The binding site on Protein GrpE from Pseudomonadota poses a problem of mixed chemistry: nonpolar side chains lie among acidic and basic ones on a largely helical surface. A binder, here a 64-residue minibinder, has to cover the greasy patches while accommodating the charges around them.

Target sequence: MSANPDPTYHRPDRPDTADAPFSPEEAEAAAAADAALQDELSLEVERLQAQNTELAEQYLRVKAEMENLRRRTDEEVSKVRKFAVEGFAESLLPVLDSLEAGLAIQEATAQQIRDGAEATLKQLQSALARHKVQPIAPAAGSRFDPHQHQAIGVVAAPGQEPNSVVAVLQKGYLIAERVLRPAMVTVTAPK

Starting binder: MTFEEFRRDPENREFLREFVRAAARGDMERLAQMYIYLLQFGTEDEAVELLEDLFEYADEELSR

Predicted structure:
């Protein structure tokens, strides 16, 4: 009357450490392989860290250079815009001088006044042209151009084509081919 | 108009070359004329943006 089997036994066909980790030699080789892998990974981490530092330094240098370029560029743009205004203003000073000189004449005839005004107008037109400001004043009979002309009235003009300019009531102006204001014109009726 | 659109247009190639030369010699009269020319491409703010980009372009070209 005994039925208590021993729960601890070894199977004879097991290697001496088969269900355990490797043999001492195999465990040592695995540790050496792991150590070699750790060394390779450590070197790669160092390489990547050095590369990251180099890239960060390059970024800071490029950023500083861009900020300096921005500042220098802003200064140059400001100088160019200021010079454009100053050059135009300077070209108007002789026109002002001519007007003031003409008005200082106390005994001018009507003809002398008209001649002086015409000369001063030509000076002003030359100053405007020097700065690329040109008039829009289409000849009578010219085709109406809605880009450069504004029709403010329709009039009869026998002998003219339909939709053509009859008269310029106010000149328009261009600056460097940009319309500052259109010419205000009367036109013949469209057909 | 953006600077990339302006730069890629072959009609603007001579303008780009002249801008670089004018910038290199500090020719403010020529640069001011070129700025006035740029006003045809949009608002004053847009012309200023083009001018800023042109100065950056010239700085790159002159640094070669």
């Amino acid at each position: 009357m005994s039925a208590n089997p021993d729960p601890t036994y070894h199977r004879p066909d097991r290697p001496d450490t088969a269900d355990a980790p490797f043999s001492p030699e195999e465990a040592e080789a695995a540790a050496a392989a792991d150590a070699a892998l750790q060394d390779e990974l450590s070197l790669e981490v160092e390489r990547l860290q050095a590369q990251n530092t180099e890239l960060a330094e390059q970024y800071l240098r490029v950023k500083a250079e861009m900020e300096n370029l921005r500042r220098r560029t802003d200064e140059e743009v400001s100088k160019v815009r200021k010079f454009a205004v100053e050059g135009f203003a300077e070209s108007l000073l002789p026109v002002l001088d001519s007007l003031e000189a003409g008005l200082a004449i106390q005994e001018a005839t009507a003809q002398q006044i008209r001649d002086g005004a015409e000369a001063t107008l030509k000076q002003l037109q030359s100053a405007l042209a020097r700065h690329k400001v040109q008039p829009i004043a289409p000849a009578a009979g010219s085709r109406f151009d809605p880009h450069q002309h504004q029709a403010i009235g329709v009039v009869a003009a026998p002998g003219q084509e339909p939709n053509s300019v009859v008269a310029v009531l106010q000149k328009g102006y261009l600056i460097a081919e940009r319309v500052l204001r259109p010419a205000m014109v009367t036109v013949t009726a469209p057909k | 108009m953006t600077f990339e659109e302006f730069r890629r247009d072959p009609e603007n190639r001579e303008f780009l070359r002249e801008f670089v030369r004018a910038a290199a010699r500090g020719d403010m009269e020529r640069l001011a004329q070129m700025y006035i020319y740029l006003l045809q491409f949009g608002t004053e703010d847009e012309a200023v943006e083009l001018l800023e980009d042109l100065f950056e372009y010239a700085d790159e070209e002159l640094s070669r």

All structures and effects on binding described here are computed, with none measured. Each candidate is compared with the parent sequence, the best design up to that point, and its mutations carry forward only where stated.

## Candidate 1

Binder Tyr35 rests against target Val80 and Arg81. What does Tyr35→Glu do?

Prediction: The mutation is predicted to be harmful, and no reliable bound structure emerges. A short, charged side chain probably cannot replace the ring's cover over Val80.

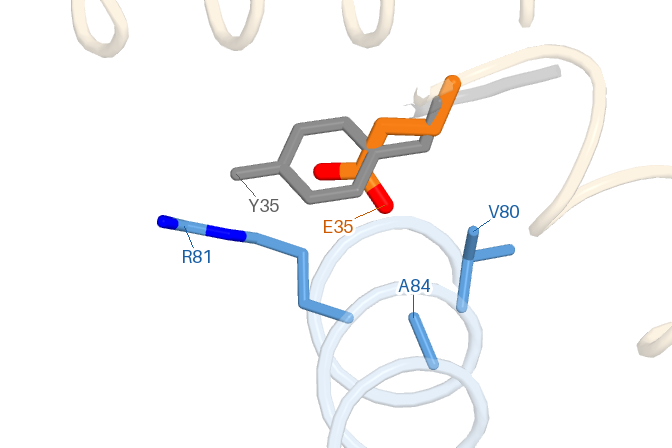
Tyr35→Glu, with the old side chain gray, the new one orange, and target Val80, Arg81 and Ala84 blue. Dashes in these pictures mark polar contacts in a single prediction; the text follows the consensus of the predictions, so the two can differ.

## Candidate 2

Binder Glu29 lies against target Phe83. How does Glu29→Tyr fare?

Prediction: It is inferior by the score. The binder's placement becomes uncertain, so contacts cannot explain why a ring does poorly here.

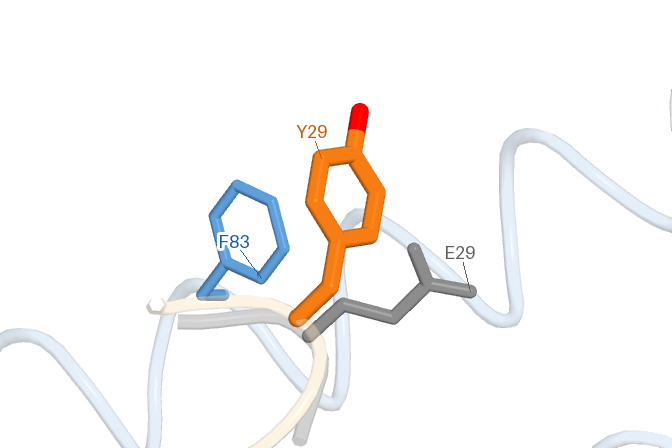
Glu29→Tyr beside target Phe83.

## Candidate 3

Binder Glu52 contacts target Thr73 and Val77 and lies near Asp74. What follows from Glu52→Arg?

Prediction: A predicted gain, and Arg52 joins the parent sequence. It only brushes target Arg70, Thr73, Asp74 and Val77, so the likely benefit is that repulsion from Asp74 gives way to attraction.

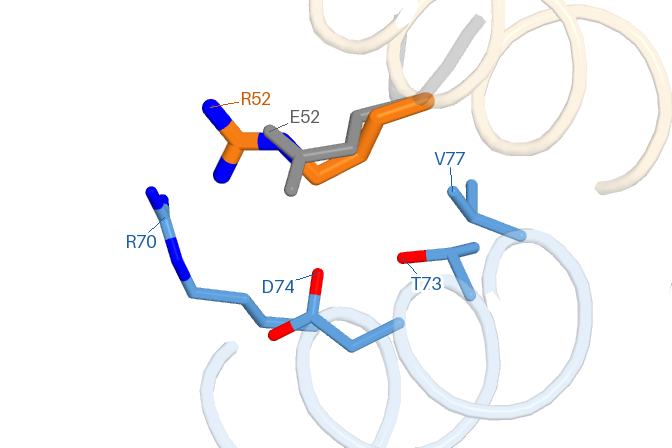
Glu52→Arg with target Arg70, Thr73, Asp74 and Val77.

## Candidate 4

One helical turn along, binder Glu56 touches target Thr73. What is the effect of Glu56→Lys?

Prediction: It is predicted to be harmless, but brings no advantage and is not kept. Lys56 meets target Leu69 instead, and the sign of the charge seems to matter little here.

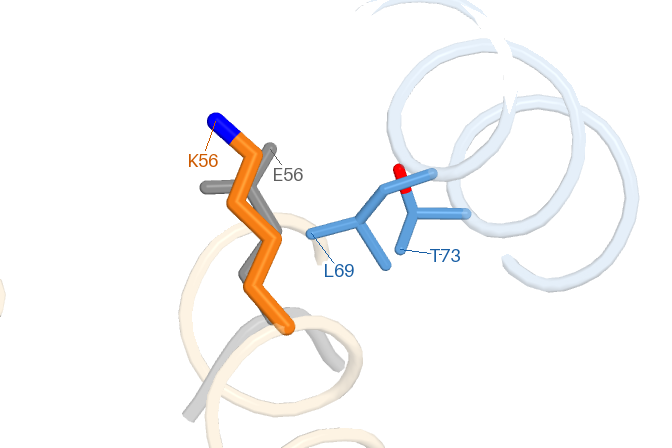
Glu56→Lys near target Leu69 and Thr73.

## Candidate 5

Binder Thr43, in a loop, grazes target Arg178, while binder Leu51 sits on target Val77 and Val80. How does Thr43→Asp/Leu51→Phe compare?

Prediction: It is far inferior by the score, with no dependable model of the complex. The ring may crowd the valines, but either mutation could be responsible.

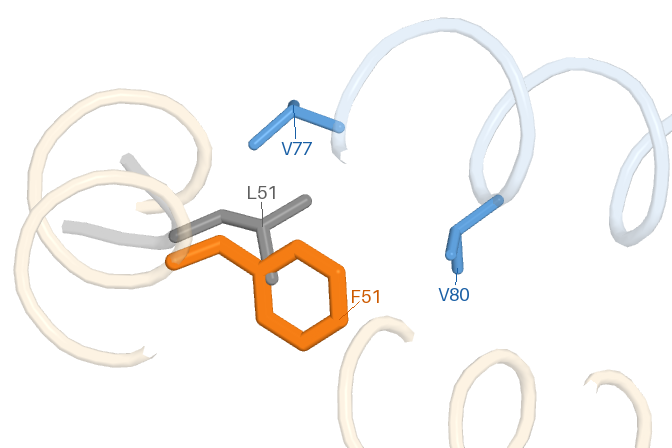
Leu51→Phe with target Val77 and Val80.

## Candidate 6

Binder Gln40, near the end of the third helix, lightly touches target Ala176, Glu177 and Arg178. What does Gln40→Gly bring?

Prediction: It is predicted to be helpful and is carried forward. Gly40 skims the same residues and also target Ile175. Glycine may allow a closer approach or a more suitable backbone turn.

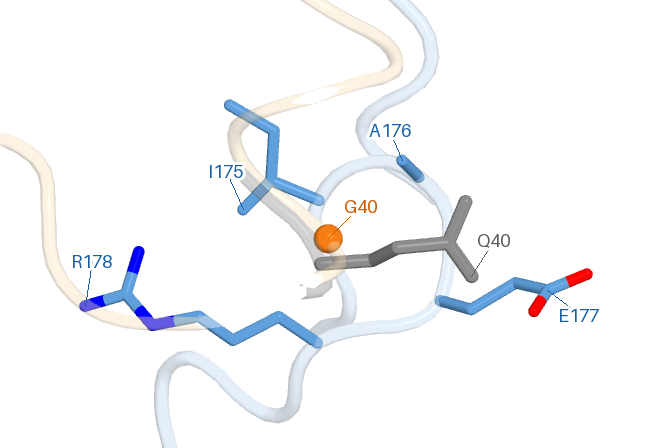
Gln40→Gly facing target Ile175, Ala176, Glu177 and Arg178.

## Candidate 7

Binder Gly40 now skims target Ile175 through Arg178. What happens when Gly40→Ala adds a methyl group?

Prediction: A large predicted loss. Ala40 keeps only a faint contact with Arg178, and binder Glu29 leaves target Phe83. Even a methyl group may disturb the local fit enough to shift the binder.

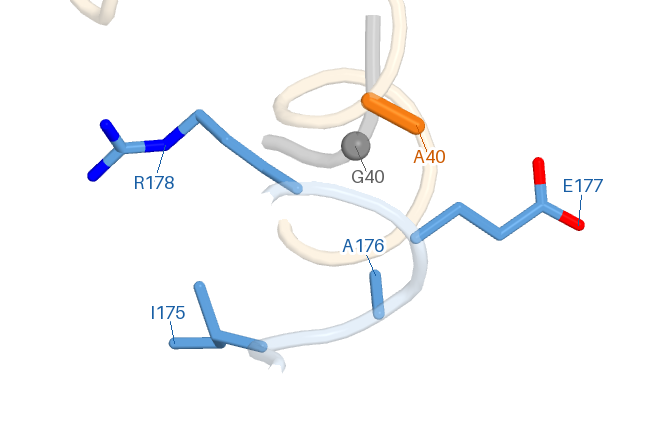
Gly40→Ala alongside target Ile175 through Arg178.

## Candidate 8

Binder Glu29 contacts target Phe83, and binder Tyr35 covers target Val80 and Arg81. How does Glu29→Ile/Tyr35→Leu perform?

Prediction: The pair is predicted to be very harmful, leaving the binding arrangement unresolved. Losing the Tyr35 ring would fit candidate 1, although neither mutation is isolated.

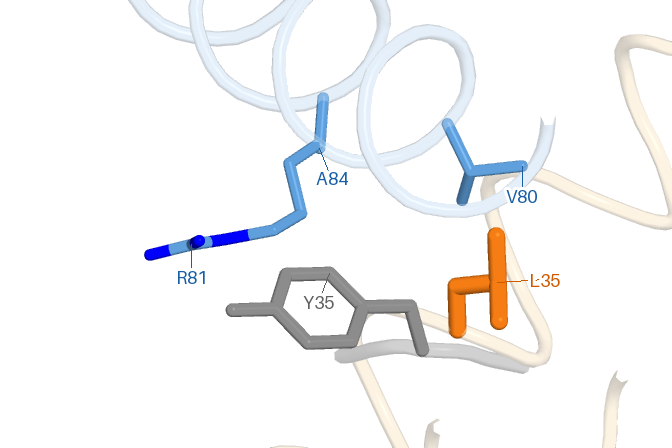
Tyr35→Leu overlaid on the parent's pose, with target Val80, Arg81 and Ala84.

## Candidate 9

Binder Gly40 makes glancing contact with target Ile175 through Arg178. What comes of Gly40→Ile?

Prediction: The candidate is far inferior by the score and cannot be placed reliably. As with alanine, the position appears to need glycine's small size or backbone freedom.

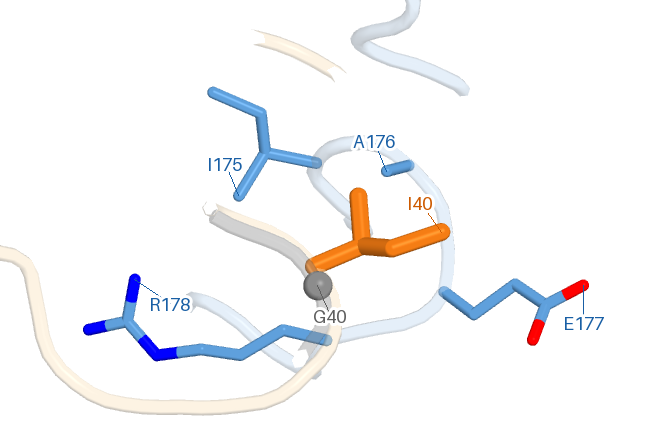
Gly40→Ile overlaid on the parent's pose, with target Ile175 through Arg178.

## Candidate 10

Binder Met28 lies across target Lys79, Val80 and Phe83, and binder Glu56 meets target Leu69 and Thr73. What does Met28→Glu/Glu56→Phe do?

Prediction: A predicted loss. Glu28 retains only Phe83, although Phe56 adds target Arg70 and binder Ile36 gains target Ala84. The loss of methionine's nonpolar packing plausibly outweighs these additions.

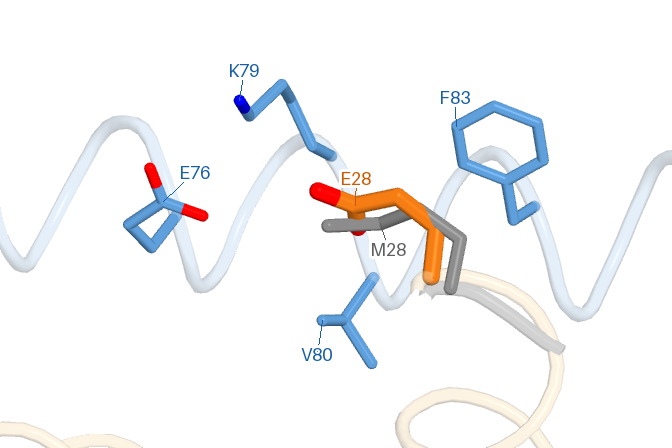
Met28→Glu with target Glu76, Lys79, Val80 and Phe83.

## Candidate 11

Binder Tyr37 grazes target Ala176, while binder Glu56 rests on target Leu69 and Thr73. Where does Tyr37→Ser/Glu56→Tyr rank?

Prediction: It is superior by the score, and both mutations enter the parent sequence. Ser37 contacts target Lys132, Tyr56 spans target Leu69, Arg70 and Thr73, and binder Ala32 gains target Phe83. Broader packing probably helps, but neither mutation can take the credit alone.

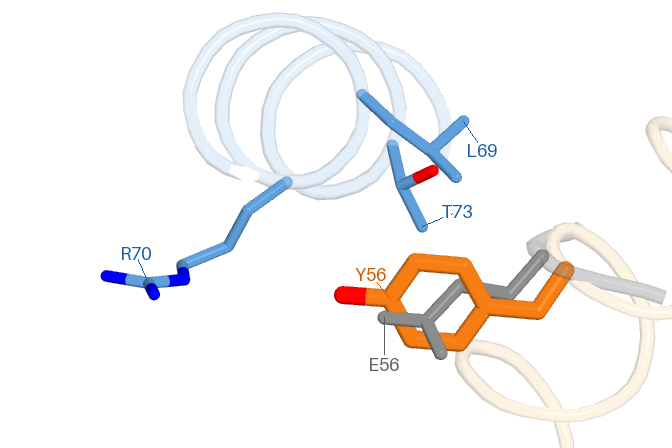
Glu56→Tyr with target Leu69, Arg70 and Thr73.

## Candidate 12

The backbone of binder Gly42, in a loop, hydrogen-bonds to target Arg178. What results from Gly42→Asp?

Prediction: A large predicted loss, with no trustworthy bound structure. Although aspartate could attract arginine, the loop probably needs a shape that glycine adopts more easily.

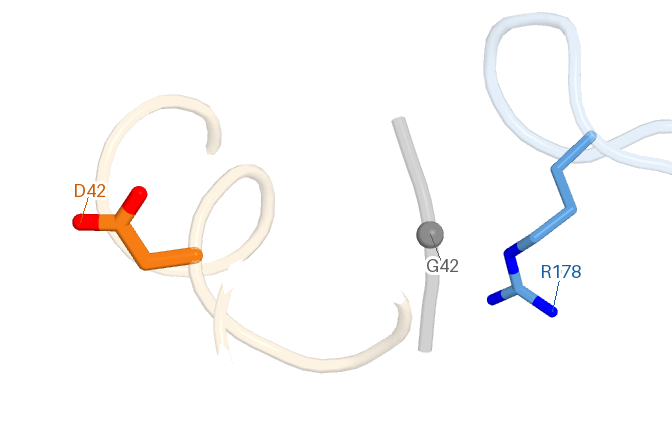
Gly42→Asp overlaid on the parent's pose, near target Arg178.

## Candidate 13

Binder Leu39 makes a backbone hydrogen bond to target Arg178, and binder Glu44 forms a salt bridge with target Arg81. How does Leu39→Tyr/Glu44→Trp fare?

Prediction: It is predicted to be harmful. Tyr39 meets target Ile175, and Trp44 lies on target Arg178 and Leu180. Binder Tyr35 gains a hydrogen bond to Arg81, while binder Ile36 loses target His131. The new contacts apparently do not repay the two lost polar links.

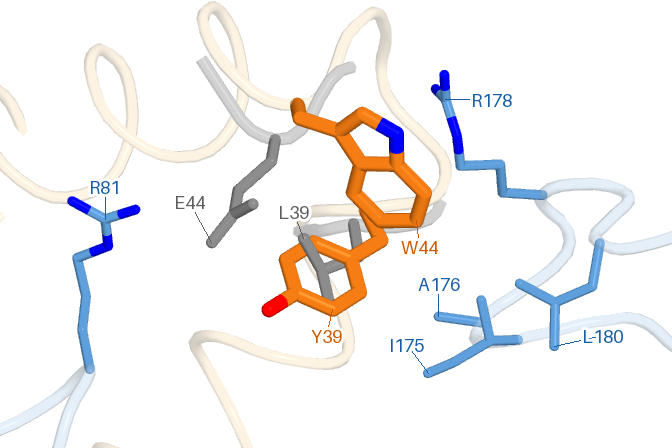
Leu39→Tyr/Glu44→Trp with target Arg81, Ile175, Ala176, Arg178 and Leu180.

## Candidate 14

Binder Leu51 still sits on target Val77 and Val80. What does Leu51→Phe do alone?

Prediction: It is inferior by the score. Phe51 keeps both valines, but binder Ala32 loses target Phe83, and binder Tyr35 leaves Val80 while gaining a hydrogen bond to target Arg81. The larger ring likely disrupts the surrounding packing.

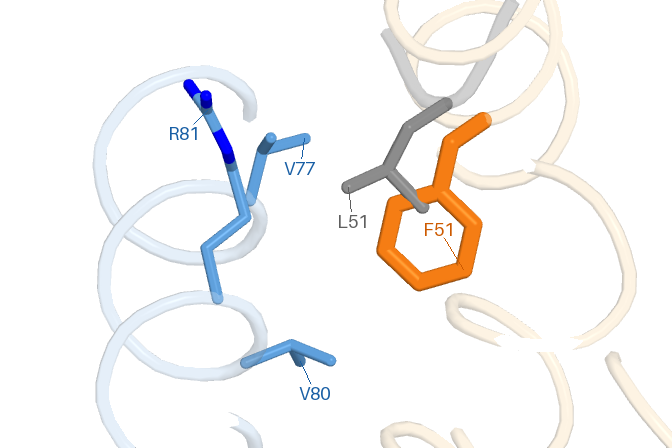
Leu51→Phe beside target Val77, Val80 and Arg81.

## Candidate 15

Binder Glu29 leans on target Phe83. What is the effect of Glu29→Asn?

Prediction: It is predicted to be harmless, and the parent sequence stays unchanged. Asn29 also contacts Phe83, suggesting that the negative charge is dispensable.

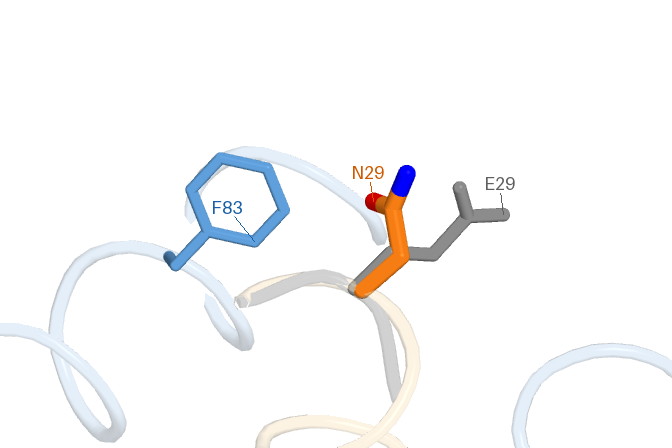
Glu29→Asn next to target Phe83.

## Candidate 16

Binder Glu44 pairs its charge with target Arg81. How does Glu44→Tyr compare?

Prediction: A predicted loss. Tyr44 lies against Arg81 and hydrogen-bonds to it, but binder Leu39 loses its backbone bond to target Arg178. A bulky neutral partner seems a poor substitute for the salt bridge.

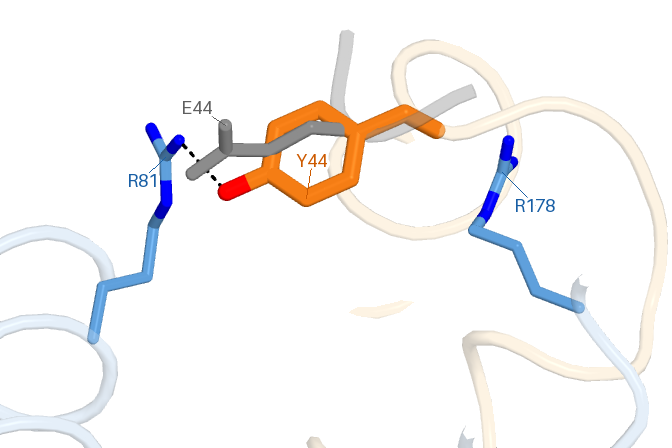
Glu44→Tyr with target Arg81 and Arg178.

## Candidate 17

Binder Gly40 brushes target Ile175, Ala176 and Arg178, and binder Phe55 covers target Glu76, Val77 and Val80. What follows from Gly40→Glu/Phe55→His?

Prediction: It is far inferior by the score, and the binder's position is uncertain. The other Gly40 replacements suggest that losing glycine could suffice, though a more polar ring may also suit the valines poorly.

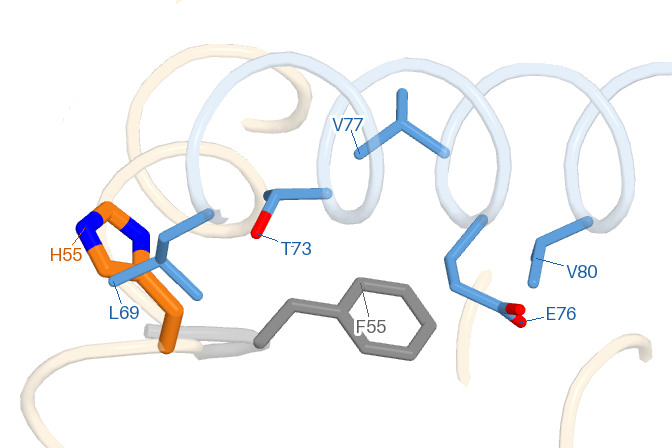
Phe55→His overlaid on the parent's pose, with target Leu69, Thr73, Glu76, Val77 and Val80.

## What the target wants

The best design is candidate 11, far superior to the start by the score. It carries Tyr37→Ser/Gln40→Gly/Glu52→Arg/Glu56→Tyr, and its interface is modelled with confidence.

Final binder: MTFEEFRRDPENREFLREFVRAAARGDMERLAQMYISLLGFGTEDEAVELLRDLFYYADEELSR

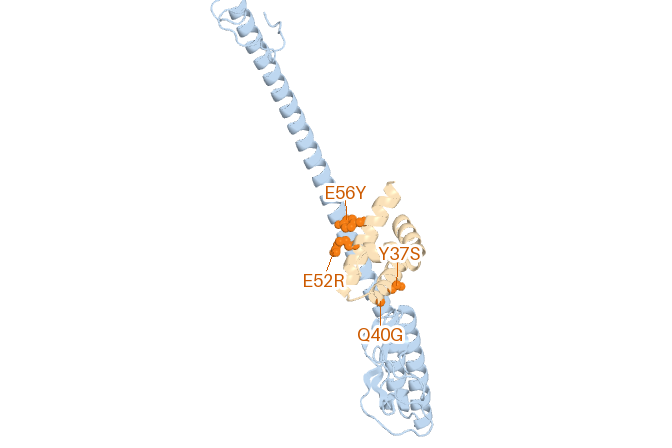
The final complex, with the target pale blue, the binder pale orange and side chains that differ from the start as orange spheres.

The predictions favor a nonpolar core of binder Met28, Leu31, Ala32, Tyr35, Leu51 and Phe55 over target Val77, Val80, Phe83 and Ala84. Tyrosine is preferred at binder position 35 and leucine at 51, while position 29 accepts either glutamate or asparagine.

Around that core they favor complementary charges: in the final model, binder Glu44, Arg52 and Asp59 form salt bridges with target Arg81, Asp74 and Arg72, respectively. They also favor glycine at binder positions 40 and 42, where the backbone passes target Arg178, and binder Ser37 and Tyr56 as a pair.

The changes to avoid, by these predictions, are replacing either glycine, putting an acid at binder position 35 or 52, and adding a bulky ring at 29, 44 or 51.